# Side-chain recognition between a helical minibinder and a DUF86 protein

The target was a DUF86 domain-containing protein from Chloroflexota, of which the sequence used may represent a single domain.

Target: MLRLNKDLVCQKLIELAQYLDELEPLSAVSFEEYRADYVQRHAIEKLIELIVETASDINRHILETSGAAPPTTYFSTFDEIGAADILPKALTMRLASTTGLRNRLVHGYEKVEHQIVHRSLKPLIRDYRQYLVKLNDYVQSVKAG

Starting binder: SEQEEEDAEDAEILAAIFSGEGPDHQRTGARYFRHVINSDDYSPRVKEEARKALAEVLRAMAQ

Backbone model:
Amino acid sequence: MLRLNKDLVCQKLIELAQYLDELEPLSAVSFEEYRADYVQRHAIEKLIELIVETASDINRHILETSGAAPPTTYFSTFDEIGAADILPKALTMRLASTTGLRNRLVHGYEKVEHQIVHRSLKPLIRDYRQYLVKLNDYVQSVKAG
Amino acid sequence: SEQEEEDAEDAEILAAIFSGEGPDHQRTGARYFRHVINSDDYSPRVKEEARKALAEVLRAMAQ
Repeated sequence: MLRLNKDLVCQKLIELAQYLDELEPLSAVSFEEYRADYVQRHAIEKLIELIVETASDINRHILETSGAAPPTTYFSTFDEIGAADILPKALTMRLASTTGLRNRLVHGYEKVEHQIVHRSLKPLIRDYRQYLVKLNDYVQSVKAG
Repeated sequence: SEQEEEDAEDAEILAAIFSGEGPDHQRTGARYFRHVINSDDYSPRVKEEARKALAEVLRAMAQ
């Protein structure tokens, strides 16, 4: 059985918090500004990728330490974290949707409308800030054991 | 209220994302919106938006 690497998880939570701090002011722009400024748009899209991937990496590490077979997709890491009751299921279902958004951005699909990405920014930030708080609480509770 | 509006906007955004990714994502979307509809934690306005969102996900699953 692998042991939870608290220092690794805490380091990744700090990185995730930094990405959210960078994304938050960019989320305040109007849709017209978002649509018109491709440099800012690319920055936003890259931050979404980093957020989703960093959280998915944390999830994978935690699941591996619980003896579970490692999930094969970013989506399944959130699904399994919820199934294990490590985070509330409603939160993990919302977070799992962000892996779908990330997949569209990474694969260069133009099927995801810019309006959908722009409108998702504030709820994405809100949900991942809840993830930070609750996951930190989980990690501290394991250590208290 | 501002919170009710945010919750309703979330439903539309989430439905679009869940619908576009395939069966596992679509099933999770349906589960999420059923949870919202059946929960005492959400307003009637938010539940109505969740019903619309659920219908969108179910239509995507039928294709």

The site was largely helical. Helix 1 of the 63-residue binder lay along a surface bearing the target's R94, R104, R119 and R126, while helix 2 covered the target's F75, A90 and M93. All structures and effects on binding described here were computed, not measured.

Each variant was built on and compared with the best design so far, called the template. Replacements always refer to the binder.

## The charged edges and the central surface

With E9F, D10N, E12D and Y32I, the binder was predicted to rank far below the template. No reliable binding arrangement emerged. In the template, the binder's D10 had paired with the target's R94 and R126, its E12 with R119, and its Y32 had lain against M93 and R94. Lost charge and a smaller side chain at 32 were both plausible causes.

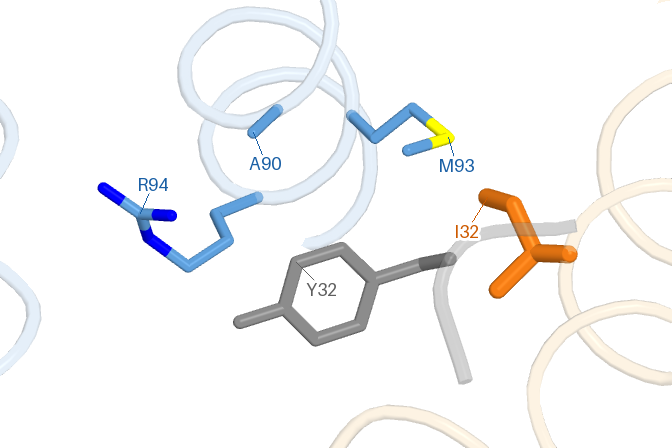
Y32I is shown near the target's A90, M93 and R94, with the old side chain gray, the new one orange and target residues blue. These views use one predicted model apiece and draw its polar contacts as dashes; the discussion ignores those that don't recur across predictions.

If tested, R31Y was expected to come out far behind the template. The arginine had formed a salt bridge with the target's D79 and rested on M93. Tyrosine held no lasting contact, and the binder shifted, losing contacts with the target's G100 and N103. The position apparently needed a long, positive side chain to anchor helix 2.

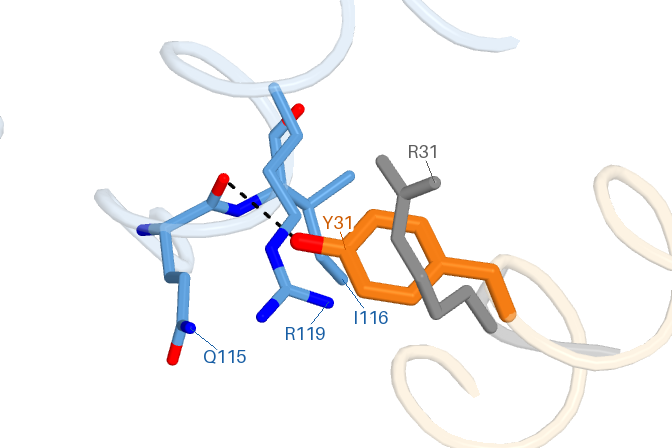
R31Y is shown with the target's Q115, I116 and R119, the old binder overlaid on the new pose.

Binding was likely to be much poorer with E9V, I17L and Y32Q, for which the complex could not be modelled with confidence. The binder's I17 had nestled among the target's S97, G100, L101 and I116. Leucine branches farther from the backbone and may have fitted less well, but the simultaneous loss of the binder's Y32 ring could also have been responsible.

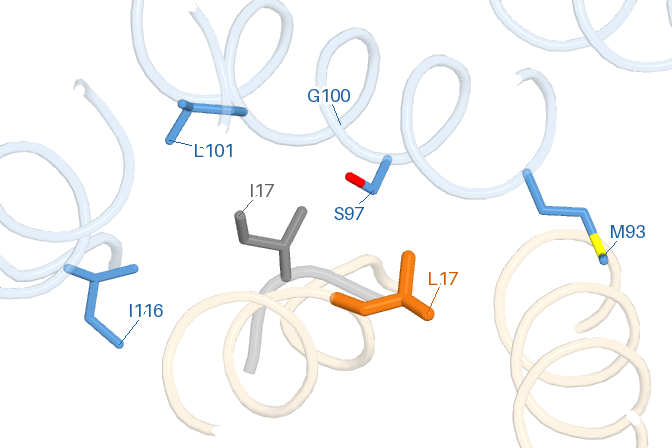
I17L is shown with the target's M93, S97, G100, L101 and I116, the variant overlaid on the earlier pose.

With D10Q, the binder likely ranked above the template. Glutamine gave up the salt bridges to the target's R94 and R126, stayed against P123, and hydrogen-bonded to R126 and D127. An amide can both donate and accept hydrogen bonds, which may have suited these oppositely charged neighbours. The binder's D7 also gained a salt bridge to R126, while its Y32 lost a hydrogen bond to R94 and settled against A90. This variant became the template.

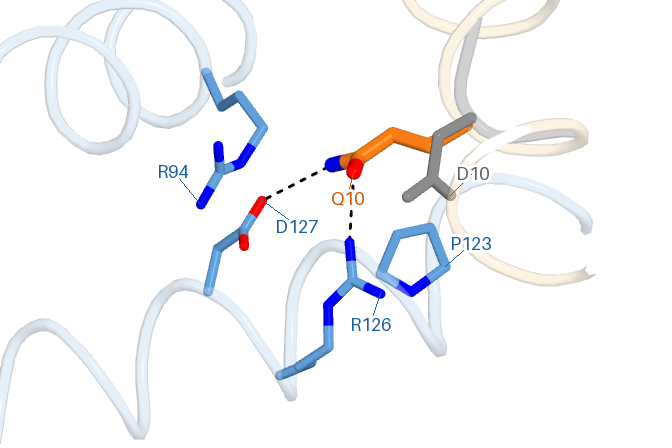
D10Q is shown with the target's R94, P123, R126 and D127.

A variant carrying L14M, I17V, E21R and Y32H was expected to fall far behind the template, and its placement was uncertain. The binder's L14 had leaned on the target's R94, and its E21 had paired with R104. Arginine at 21 would face a like charge, while valine at 17 and histidine at 32 offered less packing surface.

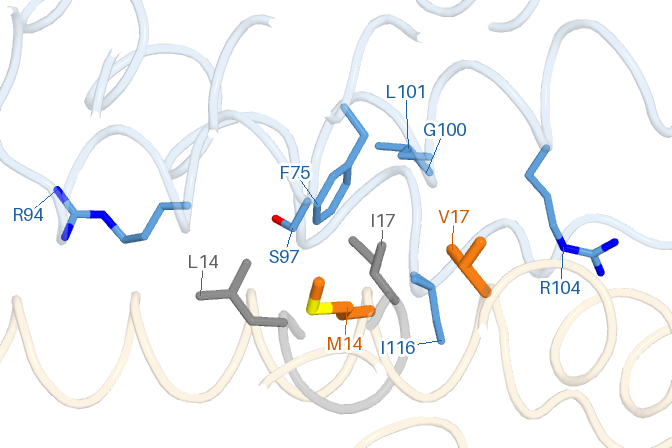
I17V and L14M are shown with the target's F75, R94, S97, G100, L101, R104 and I116.

F18M was likely to make binding much poorer. The phenylalanine had packed only against the target's S97, yet methionine left the binder without a dependable position. So modest a contact did not explain the loss; the rigid phenyl ring may also have supported the binder's own shape.

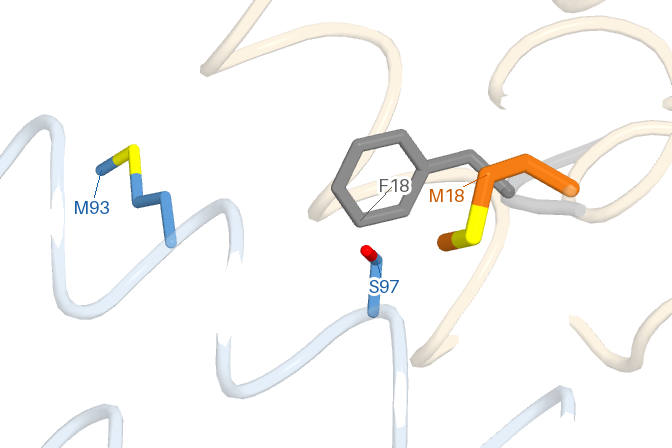
F18M is shown with the target's M93 and S97.

## Helix 2 and the adjoining end of helix 1

With E12D, D24Y, R31Q and H35F, the predicted ranking dropped far below the template, and no convincing complex formed. The binder's D24 had rested on the target's F75, and its H35 had only grazed A90. Glutamine at 31 could not keep the salt bridge to the target's D79, a likely liability given R31Y, although no replacement was isolated here.

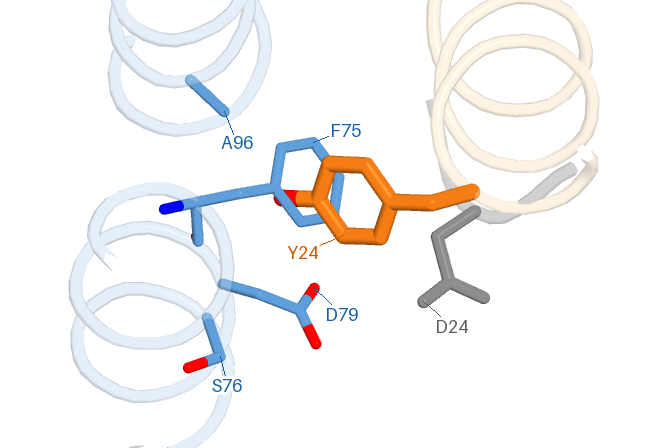
D24Y is shown with the target's F75, S76, D79 and A96, the variant overlaid on the earlier pose.

If tested, G20Y, E21S, T28D and Y32V together were expected to trail the template by a wide margin. Tyrosine at 20, like glycine, scarcely reached the target's R104, and serine at 21 lost the salt bridge to it. Aspartate at 28 kept the target's F75 but lost M93, while valine at 32 moved from A90, M93 and R94 to F75 and S97. The binder had shifted, perhaps because several anchors weakened at once.

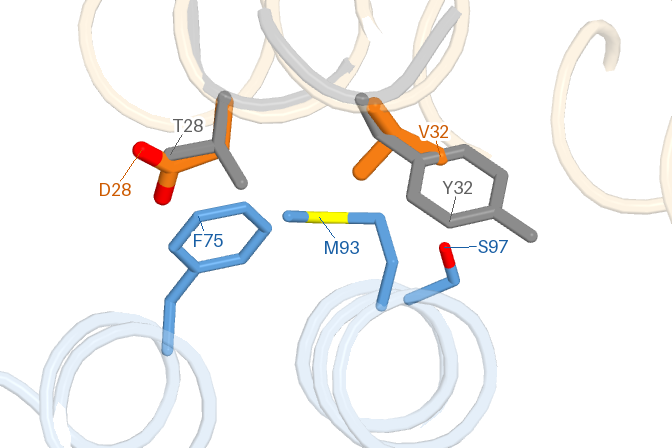
Y32V and T28D are shown with the target's F75, M93 and S97, the old binder overlaid on the new pose.

Binding was predicted to be much poorer with L14V, F18M and H25Y. These positions had touched the target's R94, S97 and F75, respectively, but no trustworthy new contacts could be assigned. F18M had been very damaging alone, so little could be concluded about its companions.

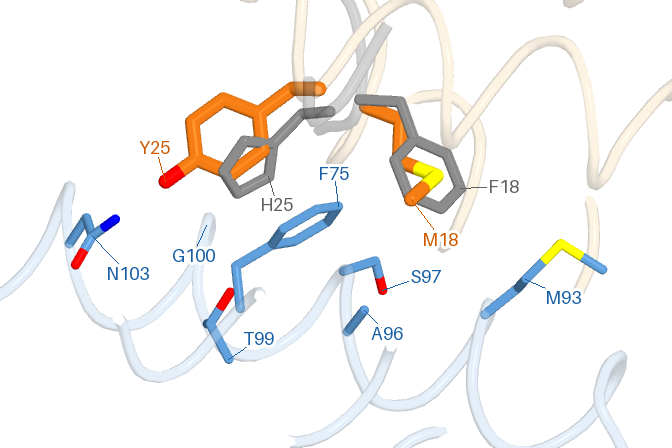
H25Y and F18M are shown with the target's F75, M93, A96, S97, T99, G100 and N103, the variant overlaid on the earlier pose.

With L14V, G20K and H25Y, the binder likely ranked below the template. Tyrosine at 25 kept histidine's contact with the target's F75, extended over T99 and G100, and hydrogen-bonded to T99, N103 and the G100 backbone. Lysine at 20 only brushed the target's R104, and valine at 14 traded R94 for S97. The binder's I17 also lost a backbone hydrogen bond to R104, and its R31 left M93. These losses may have outweighed the tyrosine's new contacts.

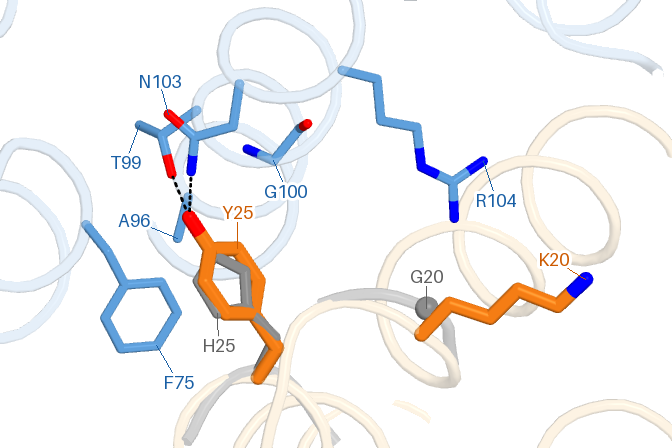
H25Y and G20K are shown with the target's F75, A96, T99, G100, N103 and R104.

## Helix 1 and its neighbours

The combination I17P, F18L and Y32W was expected to come out far behind the template, and its orientation on the target remained unresolved. Proline lacks the backbone NH needed within a helix and may have distorted the segment facing the target's L101 and I116. The other replacements removed the ring against the target's S97 and enlarged the one against M93.

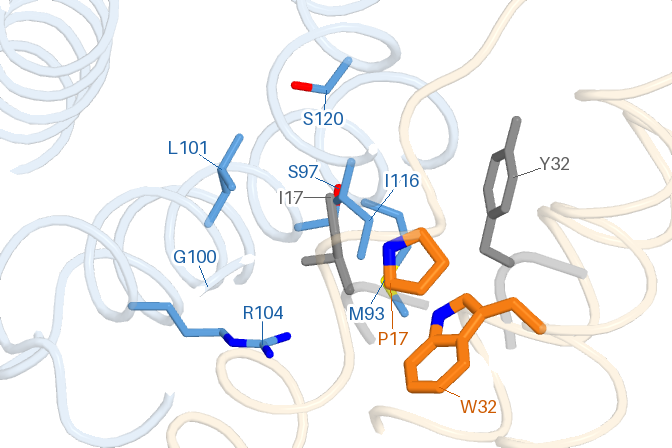
I17P and Y32W are shown with the target's M93, S97, G100, L101, R104, I116 and S120.

Binding was likely to be better with Q10D, A11V and A60V. The restored aspartate exchanged glutamine's contacts with the target's P123, R126 and D127 for a salt bridge to R126, and the binder's D7 lost its own bridge. Neither valine, in helix 1 or helix 3, touched the target consistently. The contacts did not explain the gain, particularly as glutamine had earlier outranked aspartate, so the valines may have acted through the binder's fold. All three replacements entered the template.

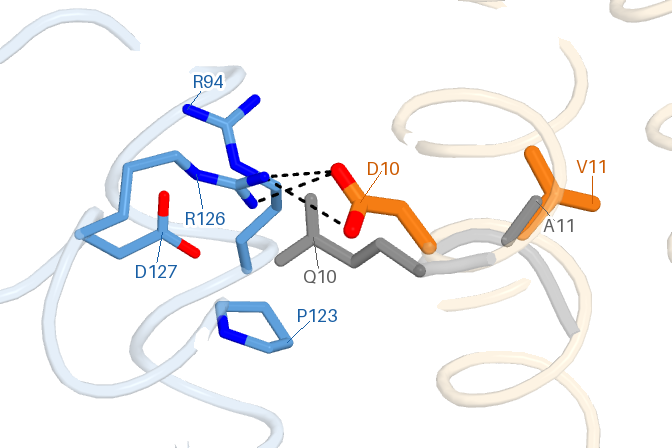
Q10D and A11V are shown with the target's R94, P123, R126 and D127.

With E6Q, L14G and F18H, the binder was predicted to sit far below the template. Glutamine at 6 lost a salt bridge to the target's R126, and glycine at 14 left no side chain to meet R94. Histidine at 18 hydrogen-bonded to the target's S97, but the binder's I17 withdrew from S97 and I116, and its D10 approached the like-charged D127. The new polar bond seemed poor compensation for the lost packing.

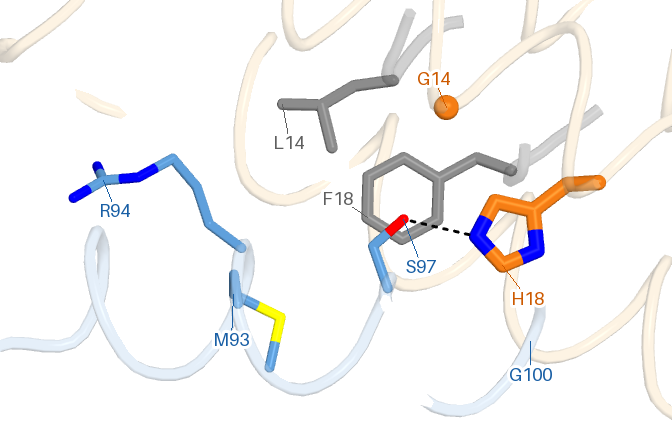
F18H and L14G are shown with the target's M93, R94, S97 and G100.

If tested, D10R, A16F, F18Y and Y32A were expected to lag far behind the template. The binder had no well-defined placement. Arginine at 10 would repel the target's R126, phenylalanine at 16 might crowd I116 where alanine had fitted, and alanine at 32 removed the ring covering M93. The effect of the hydroxyl added at 18 could not be separated from these.

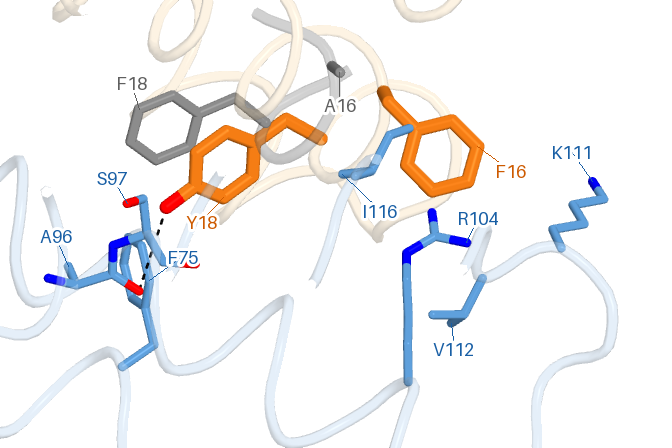
A16F and F18Y are shown with the target's F75, A96, S97, R104, K111, V112 and I116.

E12R, I17V, F18L and D24N were likely to make binding much poorer, and gave no credible docked structure. Arginine at 12 turned a salt bridge with the target's R119 into a potential repulsion. The smaller residues at 17 and 18 probably thinned the packing around the target's S97, while asparagine at 24 removed a charge beside F75.

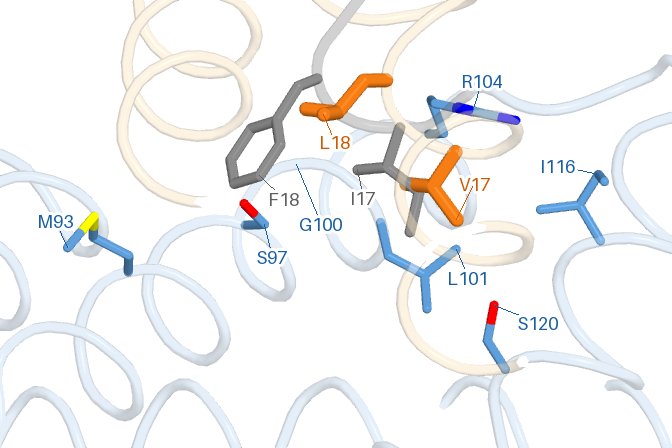
I17V and F18L are shown with the target's M93, S97, G100, L101, R104, I116 and S120.

## The junction of helices 1 and 2

With E2Q, G20K, H25Y and H35F, the binder likely ranked above the template. Tyrosine at 25 again covered the target's F75, T99 and G100 and hydrogen-bonded to T99, N103 and the G100 backbone. This time lysine at 20 formed a salt bridge with the target's E113, although the binder's A16 and I17 lost backbone hydrogen bonds to R104. Phenylalanine at 35 kept histidine's contact with the target's A90, and position 2 stayed clear of the interface.

G20K and H25Y had earlier fared worse alongside L14V, so retaining the binder's L14 may have mattered, but the template and accompanying replacements also differed. All four replacements were carried forward.

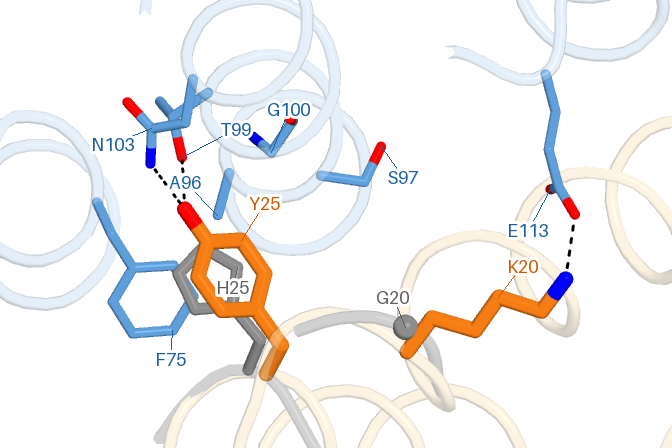
H25Y and G20K are shown with the target's F75, A96, S97, T99, G100, N103 and E113.

A variant with E9R, K20S, E21D and Y25F was expected to come out far behind the template. Arginine at 9 replaced a salt bridge to the target's R119 with a like-charge approach. Serine at 20 exchanged the bridge to the target's E113 for a hydrogen bond to R104, and aspartate at 21 still paired with R104 but no longer touched G100. Phenylalanine at 25 preserved the ring's packing without its hydrogen bonds, suggesting that shape alone was insufficient, though the charge changes could equally have caused the decline.

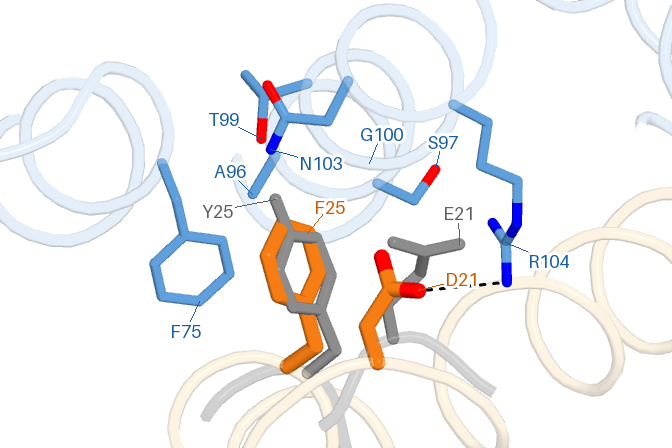
Y25F and E21D are shown with the target's F75, A96, S97, T99, G100, N103 and R104.

## The interface as a whole

The best design differed from the start by E2Q, A11V, G20K, H25Y, H35F and A60V. It was predicted to bind far better, with a confidently modelled interface.

Best design: SQQEEEDAEDVEILAAIFSKEGPDYQRTGARYFRFVINSDDYSPRVKEEARKALAEVLRVMAQ

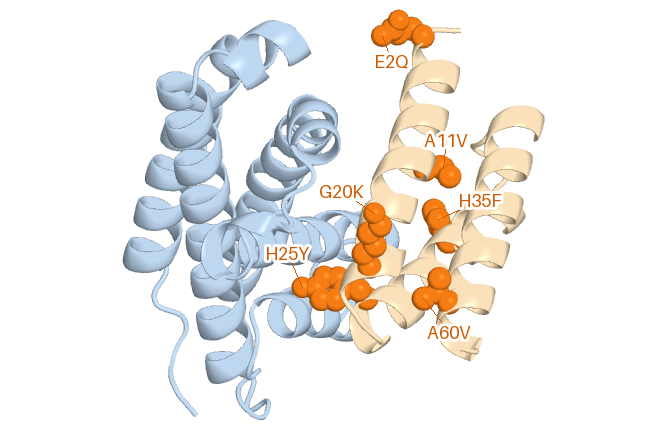
The final complex is shown with the target pale blue, the binder pale orange and side chains that differ from the start as orange spheres.

The predictions favored a hydrophobic centre: the binder's I13 against the target's R119 and S120, L14 against R94, I17 among S97, L101 and I116, and F18 on S97. On helix 2, they favored the binder's Y32 across the target's A90, M93 and R94, and Y25 with its ring on F75 and its hydroxyl available to T99 and N103.

Around this centre, the favored design matched charges. The binder's acidic E9 and E12 faced the target's R119, D10 faced R126, and E21 faced R104, while its basic K20 and R31 met E113 and D79. At position 10, glutamine was also a workable partner for the target's R126.

Single replacements argued most directly for keeping the binder's F18 and R31. On the less specific evidence of combined replacements, the predictions also disfavored altering its L14, I17 or Y32, placing proline in helix 1, and setting arginines opposite the target's own.